Engineer: A lone histidine sits among the helices of this site, on a DUF5655 domain-containing protein from Balneolaceae. The binder is a nanobody, numbered sequentially rather than by an antibody scheme.

The target is: MGTNEEALSTAIQKLRNNLSDIARVQEWADFMGYEDPKTFGEKFHQHYNVRPHRAMVYIRLKSVARYLRDPEDYSNHHIARVHSFPGEKALNNFTNYHTGYCPTDLKTMPEEQVHALLEKLGSKIRE

The starting nanobody is: QVQLQESGGGLVQAGGSLRLSCAASGTTFDFDQMGWYRQAPGKERELVAGITFFRRTYYADSVKSRFTISRDNAKNTVYLQMNSLKPEDTAVYYCAARDFLIGGEDYWGQGTQVTVSS

Modelled complex:
């Protein structure tokens, strides 16, 4: 039986460390040792007061923004790969859908604006 | 579990320098904000300096140009370089970190005493 479930307090770091392998809540639940993703999702919501899919969006978007602005100047192909996107188009659709900005905009906008965007998104997903 | 541990406090003469460190235990931490607060006896805790994960820095007016905050992501550590210290900088200095996903001030250190003698 699946009795090796990890504590929910570790769930956010688990996702941050495995963004290239966790694209969906089911996979997140698997990494946490849950046999039933519905049970994981319910416990996650009880613990954080945020639905797991919404938390995934925030965590993934923040990591994408960090990669886009990194001095290493990673390619969009590389960023898509390490964030579990099938390609650059999926990365572009993700940023546009959730922020209204394309990857180029997120790369080049003032840091203050990115910070405000993330603060606003964090507040919105907790509604 | 995430914990913040301050170090580097102590007694120093006015005009001197100290470097505070705050280490976050755990794996990679991606806090939206990290910073330093201070509380002198009989006073409310006040912001001293903050830094975002995008390297934007903030400073209280009273410490501007004298203090520098920096961040070392490889060590999960934030630093406060304090130069030209004055007796009025005497306080307990607390490290804090905030994650916008969770909201509010999420994590606090235990504090480290800084005492500046004339």
């Amino acid at each position: 039986m699946g009795t090796n479930e990890e504590a929910l307090s570790t769930a956010i770091q688990k996702l941050r460390n495995n963004l290239s392998d966790i694209a969906r809540v089911q996979e997140w639940a698997d990494f946490m040792g849950y046999e039933d993703p519905k049970t994981f999702g319910e416990k996650f919501h009880q613990h954080y007061n945020v639905r797991p899919h919404r938390a995934m969006v925030y965590i993934r978007l923040k990591s994408v923004a960090r990669y886009l602005r990194d001095p290493e100047d990673y390619s969009n192909h590389h960023i898509a790969r390490v964030h579990s996107f099938p390609g650059e188009k999926a990365l572009n659709n993700f940023t546009n859908y959730h922020t209204g900005y394309c990857p180029t905009d997120l790369k080049t906008m003032p840091e203050e604006q990115v910070h405000a965007l993330l603060e606003k998104l964090g507040s919105k997903i907790r509604e | 579990q995430v914990q913040l541990q301050e170090s580097g406090g102590g007694l120093v003469q006015a005009g001197g320098s100290l470097r505070l460190s705050c280490a976050a235990s755990g794996t990679t931490f991606d806090f939206d904000q990290m910073g330093w607060y201070r509380q002198a006896p009989g006073k409310e805790r006040e912001l001293v300096a903050g830094i975002t994960f995008f390297r934007r820095t903030y400073y209280a007016d009273s410490v501007k140009s004298r203090f520098t905050i920096s961040r070392d992501n490889a060590k999960n550590t934030v630093y406060l370089q304090m130069n030209s210290l004055k007796p009025e900088d005497t306080a307990v200095y607390y490290c804090a970190a905030r994650d916008f996903l969770i909201g509010g001030e999420d994590y606090w250190g235990q504090g480290t005493q800084v005492t500046v003698s004339s």

How do they meet?

Analyst: All structures and outcomes here are model predictions, untested by experiment. The nanobody's CDR1 faces the target's Gln13, Arg16, Tyr58, Lys62 and Arg66. CDR2 lies against that histidine, His115, and its neighbors, while CDR3 reaches a hydrophobic patch around the target's Ile59. Each mutant is compared with the template, meaning the best nanobody so far.

Engineer: What does Asp32Thr+Arg55Lys do?

Analyst: Asp32, in CDR1, hydrogen-bonds to the target's Tyr58 and forms a salt bridge with its Lys62. Arg55, in CDR2, only grazes the target's Glu111. The pair is predicted to weaken binding greatly, so the template stays. No reliable pose emerges. Losing the salt bridge is a plausible cause, though the two mutations cannot be separated.

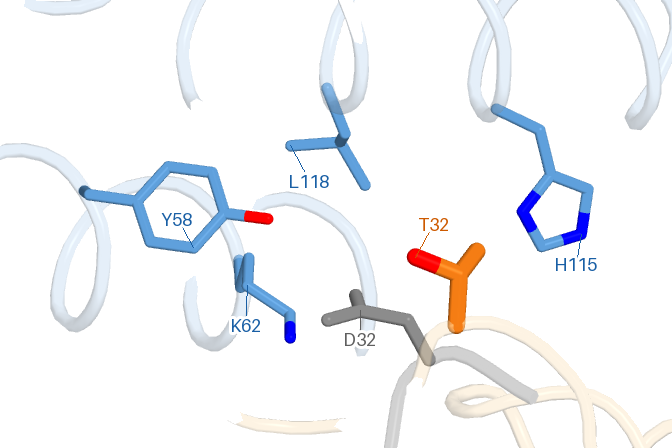
Asp32Thr near the target's Tyr58 and Lys62, with the old side chain gray, the new one orange and target residues blue. The close-ups each come from a single predicted structure, whose polar contacts are dashed; the description keeps to bonds found in a majority of the models.

Engineer: And Asp32Trp alone?

Analyst: It replaces the same link to the target's Tyr58 and Lys62. The predicted effect is strongly negative, with no dependable placement. A bulky, neutral indole probably suits this polar spot poorly.

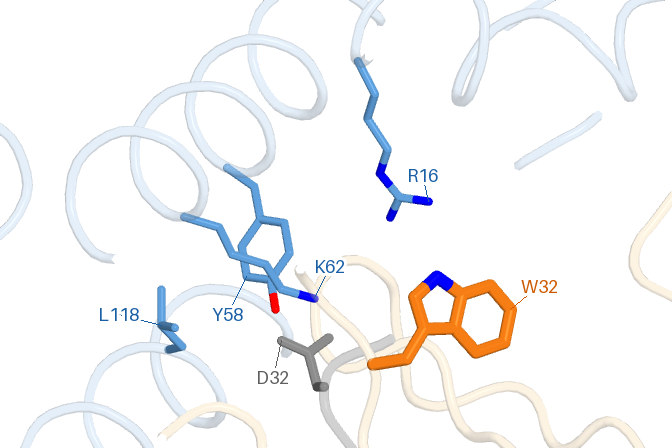
Asp32Trp laid onto the template's pose, near the target's Arg16, Tyr58 and Lys62.

Engineer: How about Gln33Val+Gly103Ser?

Analyst: Gln33, in CDR1, rests against the target's His115, and Gly103, in CDR3, brushes its Arg126. The modelled interface improves, and this becomes the template. Both new residues make only marginal contact. Elsewhere, the nanobody's Asp30 gains a salt bridge to the target's Arg16 and its Thr52 a hydrogen bond to the target's Glu111, while its Leu101 leaves the target's Ile12. The benefit may be indirect, and neither mutation can claim it alone.

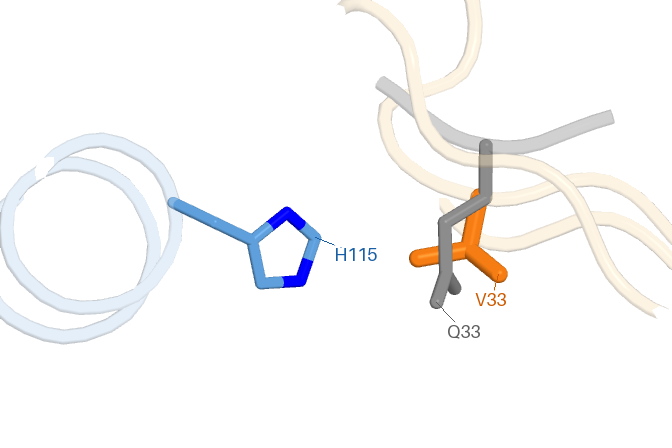
Gln33Val beside the target's His115.

Engineer: What happens with Leu101Ile+Ile102Asn in CDR3?

Analyst: Leu101 nestles among the target's Ala55, Tyr58, Ile59 and Ile125, and Ile102 covers its Ile12 and Tyr48. This mutant is expected to reduce affinity sharply and is dropped. Its pose is uncertain. Shifting leucine's branch point and putting an amide on a hydrophobic surface could each spoil the fit.

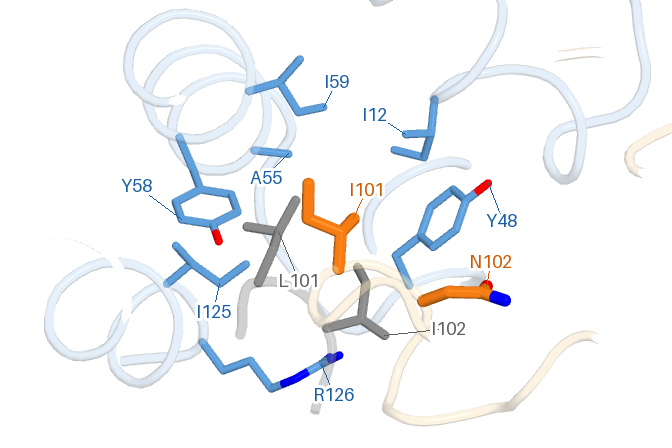
Leu101Ile+Ile102Asn among the target's Ile12, Tyr48, Ala55, Tyr58, Ile59 and Ile125.

Engineer: What about Asp30Ile in CDR1?

Analyst: Asp30 lies against the target's Arg16 and pairs with its charge, while its backbone hydrogen-bonds to the target's Lys62. The modelled interface deteriorates badly, leaving no trustworthy pose. Isoleucine presumably leaves this basic patch without a counter-charge.

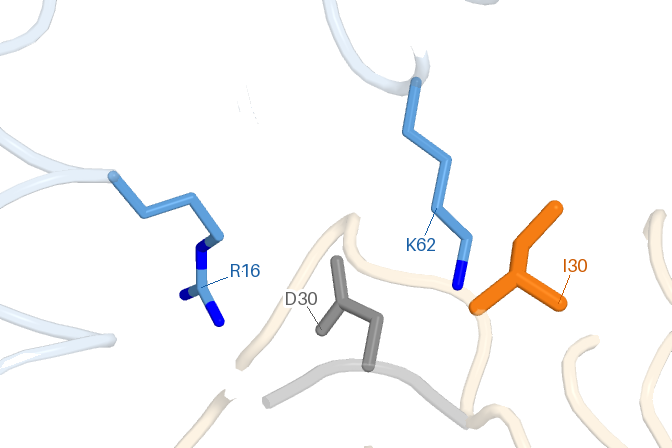
Asp30Ile near the target's Arg16 and Lys62.

Engineer: Take Thr28His+Phe53Lys.

Analyst: Thr28, in CDR1, contacts the target's Ser9 and Gln13 and hydrogen-bonds to their backbones. Phe53, in CDR2, leans on the target's Lys62 and Arg66. Binding is predicted to weaken severely, and no convincing complex forms. Lysine may be repelled by those positive neighbors, but the histidine could also contribute.

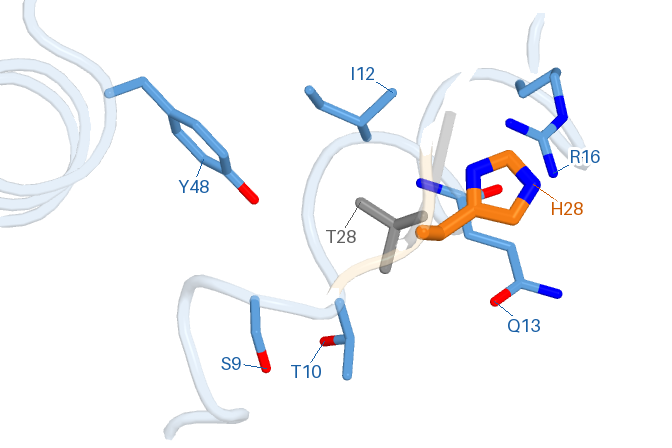
Thr28His laid onto the template's pose, near the target's Ser9, Gln13 and Arg16.

Engineer: How does Leu101Phe fare?

Analyst: The leucine occupies the patch formed by the target's Ala55, Tyr58, Ile59 and Ile125. A large drop in affinity is expected. The ring keeps Ala55 and Ile125 and reaches the target's Ile12 and Val50, but loses Tyr58 and Ile59. The nanobody's Thr52 and Arg56 also lose their hydrogen bonds to the target's Glu111. Shape seems to matter here as well as hydrophobicity.

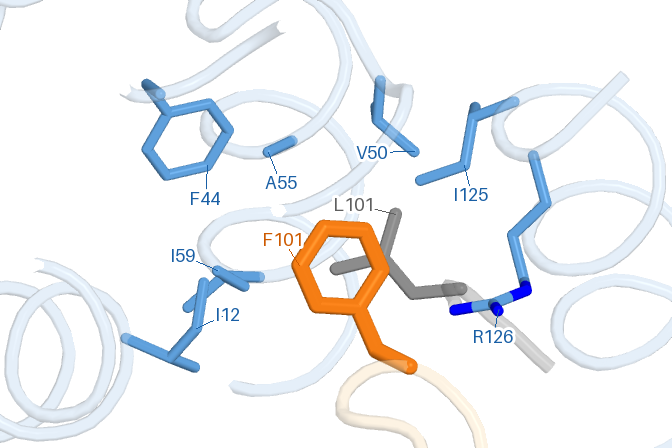
Leu101Phe among the target's Ile12, Val50, Ala55, Ile59 and Ile125.

Engineer: And Leu101Tyr?

Analyst: Starting from the same leucine contacts, the predicted effect is heavily negative, and the nanobody finds no settled position. With both aromatics faring poorly, the patch probably prefers a smaller aliphatic side chain.

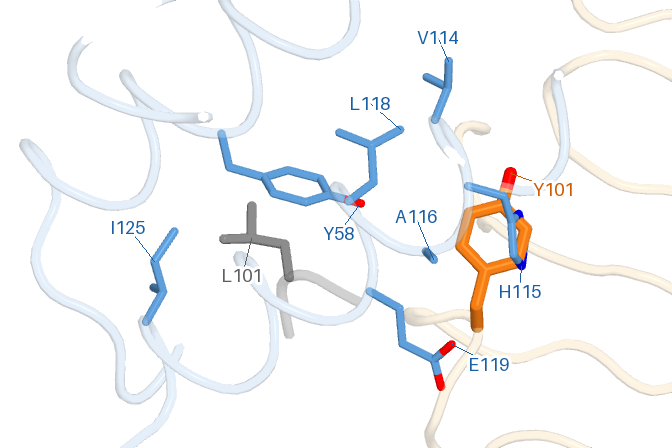
Leu101Tyr laid onto the template's pose, with the target's Tyr58, His115, Leu118 and Ile125.

Engineer: What comes of Asp30Trp+Phe54His?

Analyst: Asp30 engages the target's Arg16 and Lys62. Phe54, in CDR2, sits among the target's Ala65, Arg69, Glu111, Val114 and Leu118. The modelled interface deteriorates drastically, with no credible pose. Losing the acid could suffice, as Asp30Ile suggests, so histidine's own effect is unknown.

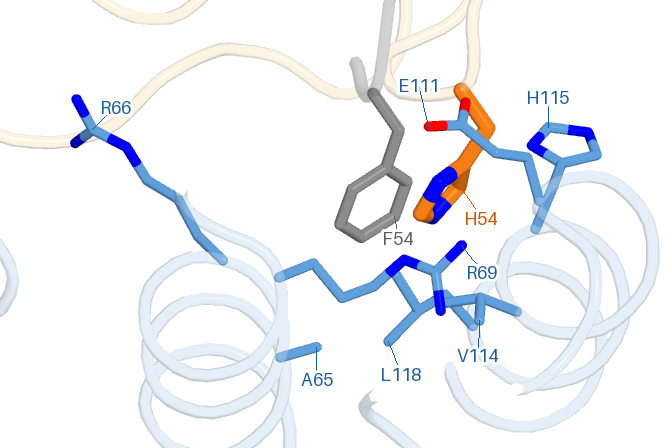
Phe54His among the target's Ala65, Arg69, Glu111, Val114 and Leu118.

Engineer: Consider Phe29Trp+Arg55Tyr.

Analyst: Phe29, in CDR1, touches the target's Ile12, and Arg55 skims its Glu111. Predicted binding is about the same, so the template stands. The tryptophan just reaches the target's Arg16, the tyrosine still skims Glu111, and the nanobody's Phe54 loses the target's Arg69. Both positions seem peripheral enough to accept large rings.

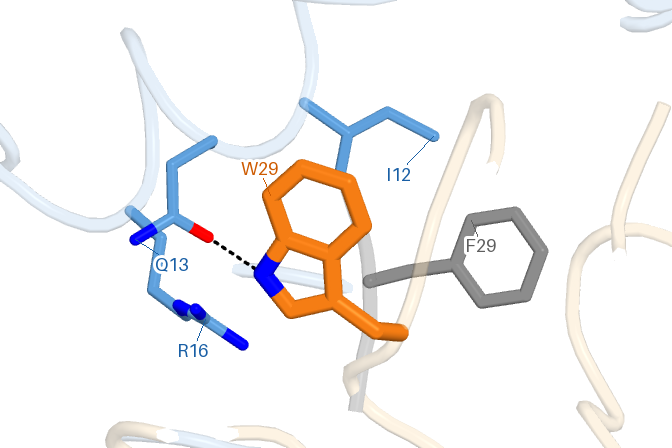
Phe29Trp near the target's Ile12, Gln13 and Arg16.

Engineer: What does Ser103Asp do?

Analyst: The serine has only a glancing contact with the target's Arg126. The mutation is predicted to weaken binding considerably, and the pose becomes unreliable. The contacts don't explain this, since an acid near arginine looks reasonable.

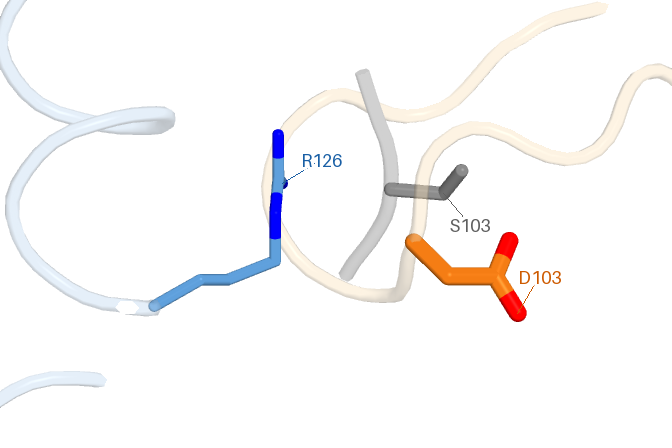
Ser103Asp beside the target's Arg126.

Engineer: How about Phe31Leu+Phe100Arg?

Analyst: Phe31, in CDR1, hardly meets the target's Lys62. Phe100, in CDR3, lies against the target's Tyr58, His115, Leu118 and Glu119, with a backbone hydrogen bond to its Arg126. Affinity is expected to fall steeply, and no clear binding mode appears. Putting a charge in place of the well-packed Phe100 ring is the likelier cause, though Phe31 might support its own loop.

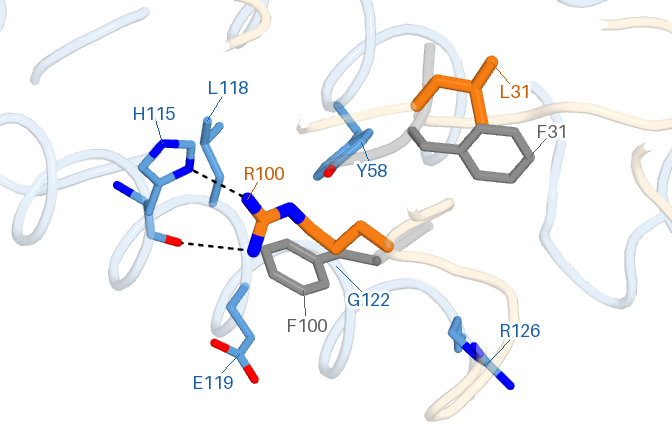
Phe31Leu+Phe100Arg, with the target's Tyr58, His115, Leu118, Glu119 and Arg126.

Engineer: And Asp32Ser+Gly104Lys?

Analyst: Asp32 links the target's Tyr58 and Lys62, while Gly104, in CDR3, is at the fringe of its Arg126. The predicted effect is strongly negative. Serine hydrogen-bonds to Lys62, but the salt bridge and the Tyr58 bond are gone, and the new lysine has no stable partner. A neutral hydrogen bond may be a poor substitute for the charge pair, although lysine near Arg126 could hurt too.

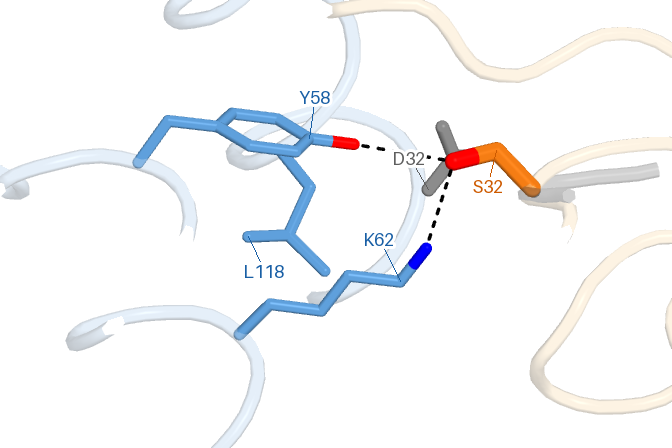
Asp32Ser near the target's Tyr58, Lys62 and Leu118.

Engineer: What happens with Phe53Leu?

Analyst: The ring spans the target's Lys62 and Arg66. The modelled interface deteriorates, though less than with the previous mutant. Leucine retains only Lys62. The nanobody's Asp30 gains a salt bridge to Arg66, but its Leu101 loses the target's Ile125. A flat aromatic face probably covers these long cationic side chains better.

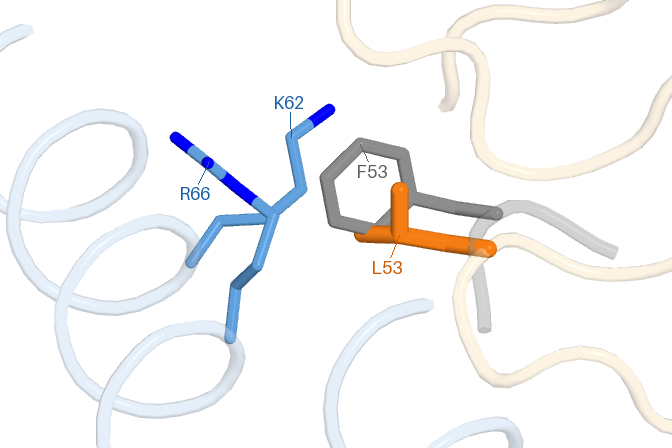
Phe53Leu beside the target's Lys62 and Arg66.

Engineer: What about Thr28Asp?

Analyst: Thr28 holds the target's Ser9 and Gln13 through packing and hydrogen bonds. Expected affinity is essentially unchanged, and the template is kept. Aspartate lies against the target's Thr10 and Gln13, bonds to the Gln13 backbone, and uses its own backbone to bond to the target's Arg16. It seems to trade one set of polar contacts for a comparable one.

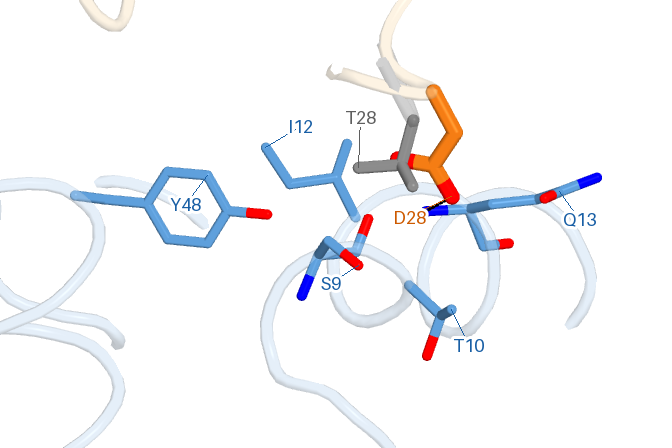
Thr28Asp near the target's Ser9, Thr10 and Gln13.

Engineer: Take Phe29Tyr+Gly104Asp.

Analyst: Phe29 rests on the target's Ile12, and Gly104 grazes its Arg126. The predicted effect is neutral, so neither is carried forward. Tyrosine brushes the target's Arg16, and aspartate forms a salt bridge with Arg126. The nanobody's Asp30 and Arg98 gain bridges to the target's Lys62 and Glu119, respectively. However, its Leu101 and Ile102 lose the target's Ile125 and Ile12, so lost packing may cancel the added charge pairs.

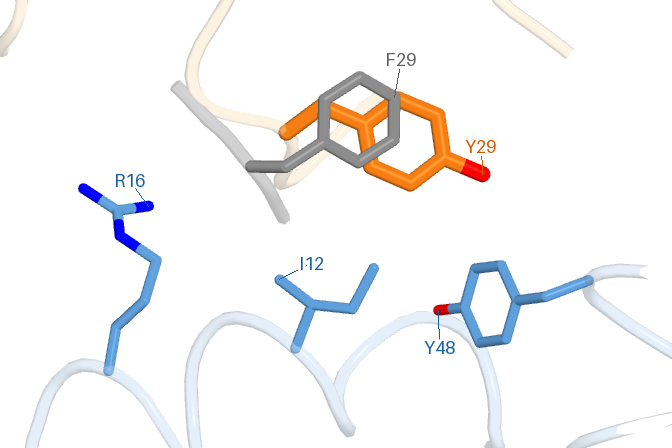
Phe29Tyr near the target's Ile12, Arg16 and Tyr48.

Engineer: How does Val33Gln+Phe100Tyr fare?

Analyst: Val33, which reverts to its starting residue, lightly touches the target's His115. Phe100 sits against the target's Tyr58, His115, Leu118 and Glu119. The pair is predicted to strengthen binding and becomes the template. Tyrosine keeps the ring's contacts and the backbone bond to the target's Arg126, and adds a hydrogen bond to His115, while glutamine stays marginal. The nanobody's Phe54 also gains His115, and its Arg56 loses a backbone bond to the target's Glu111. The hydroxyl is an attractive explanation, but no mutant isolates it.

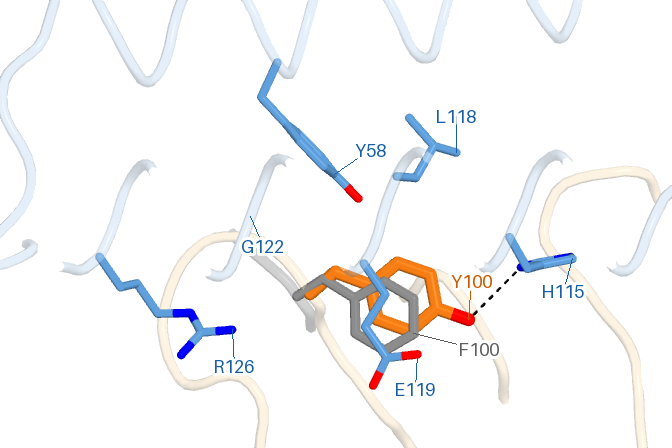
Phe100Tyr among the target's Tyr58, His115, Leu118, Glu119 and Arg126.

Engineer: And Asp32Glu?

Analyst: Aspartate makes the hydrogen bond to the target's Tyr58 and the salt bridge to its Lys62. The mutation is expected to enhance affinity and is kept. Glutamate preserves both links and also packs along Lys62. The nanobody's Phe53 takes over the target's His115 and Leu118 from Phe54, while its Asp30 loses the bridge to the target's Arg16. The extra methylene probably improves the fit while retaining the charge that threonine, tryptophan and serine lack.

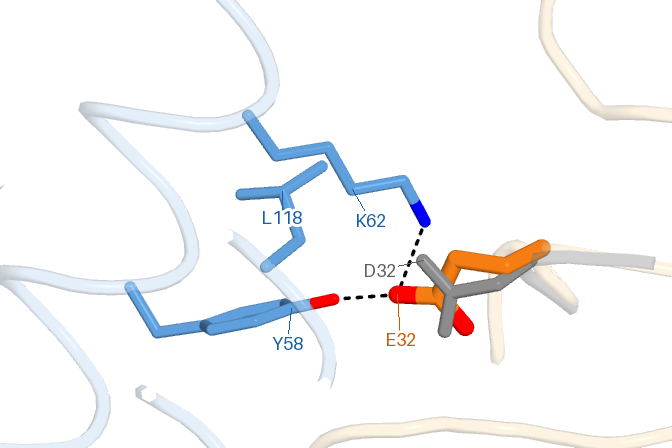
Asp32Glu near the target's Tyr58, Lys62 and Leu118.

Engineer: Which design is best overall?

Analyst: That one, carrying Asp32Glu+Phe100Tyr+Gly103Ser relative to the start. Its modelled interface is confident and far better than the original's.

Its sequence is: QVQLQESGGGLVQAGGSLRLSCAASGTTFDFEQMGWYRQAPGKERELVAGITFFRRTYYADSVKSRFTISRDNAKNTVYLQMNSLKPEDTAVYYCAARDYLISGEDYWGQGTQVTVSS

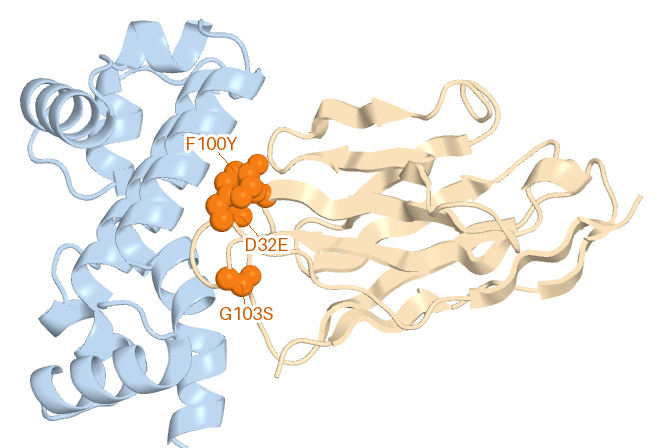
The final complex, with the target pale blue, the nanobody pale orange and side chains that differ from the start as orange spheres.

Engineer: So what does this target want from a binder?

Analyst: The predictions favor acids in CDR1: Asp30 facing the target's Arg16, Lys62 and Arg66, and Glu32 linking its Tyr58 and Lys62. In CDR3, they favor an aromatic at 100, with tyrosine bonding to the target's His115, and leucine at 101 in the patch around the target's Ile59. CDR2 does better with phenylalanine than leucine at 53. The nanobody's Phe54 and Ile102 supply further hydrophobic packing, though neither is changed on its own. Binder positions 29 and 55 appear tolerant, and 28 accepts aspartate.

The predictions argue against removing either CDR1 acid, putting an aromatic at 101 or placing aspartate at 103. With less certainty, they also disfavor positive charges at 53 and 100, and new salt bridges that come at the cost of hydrophobic packing.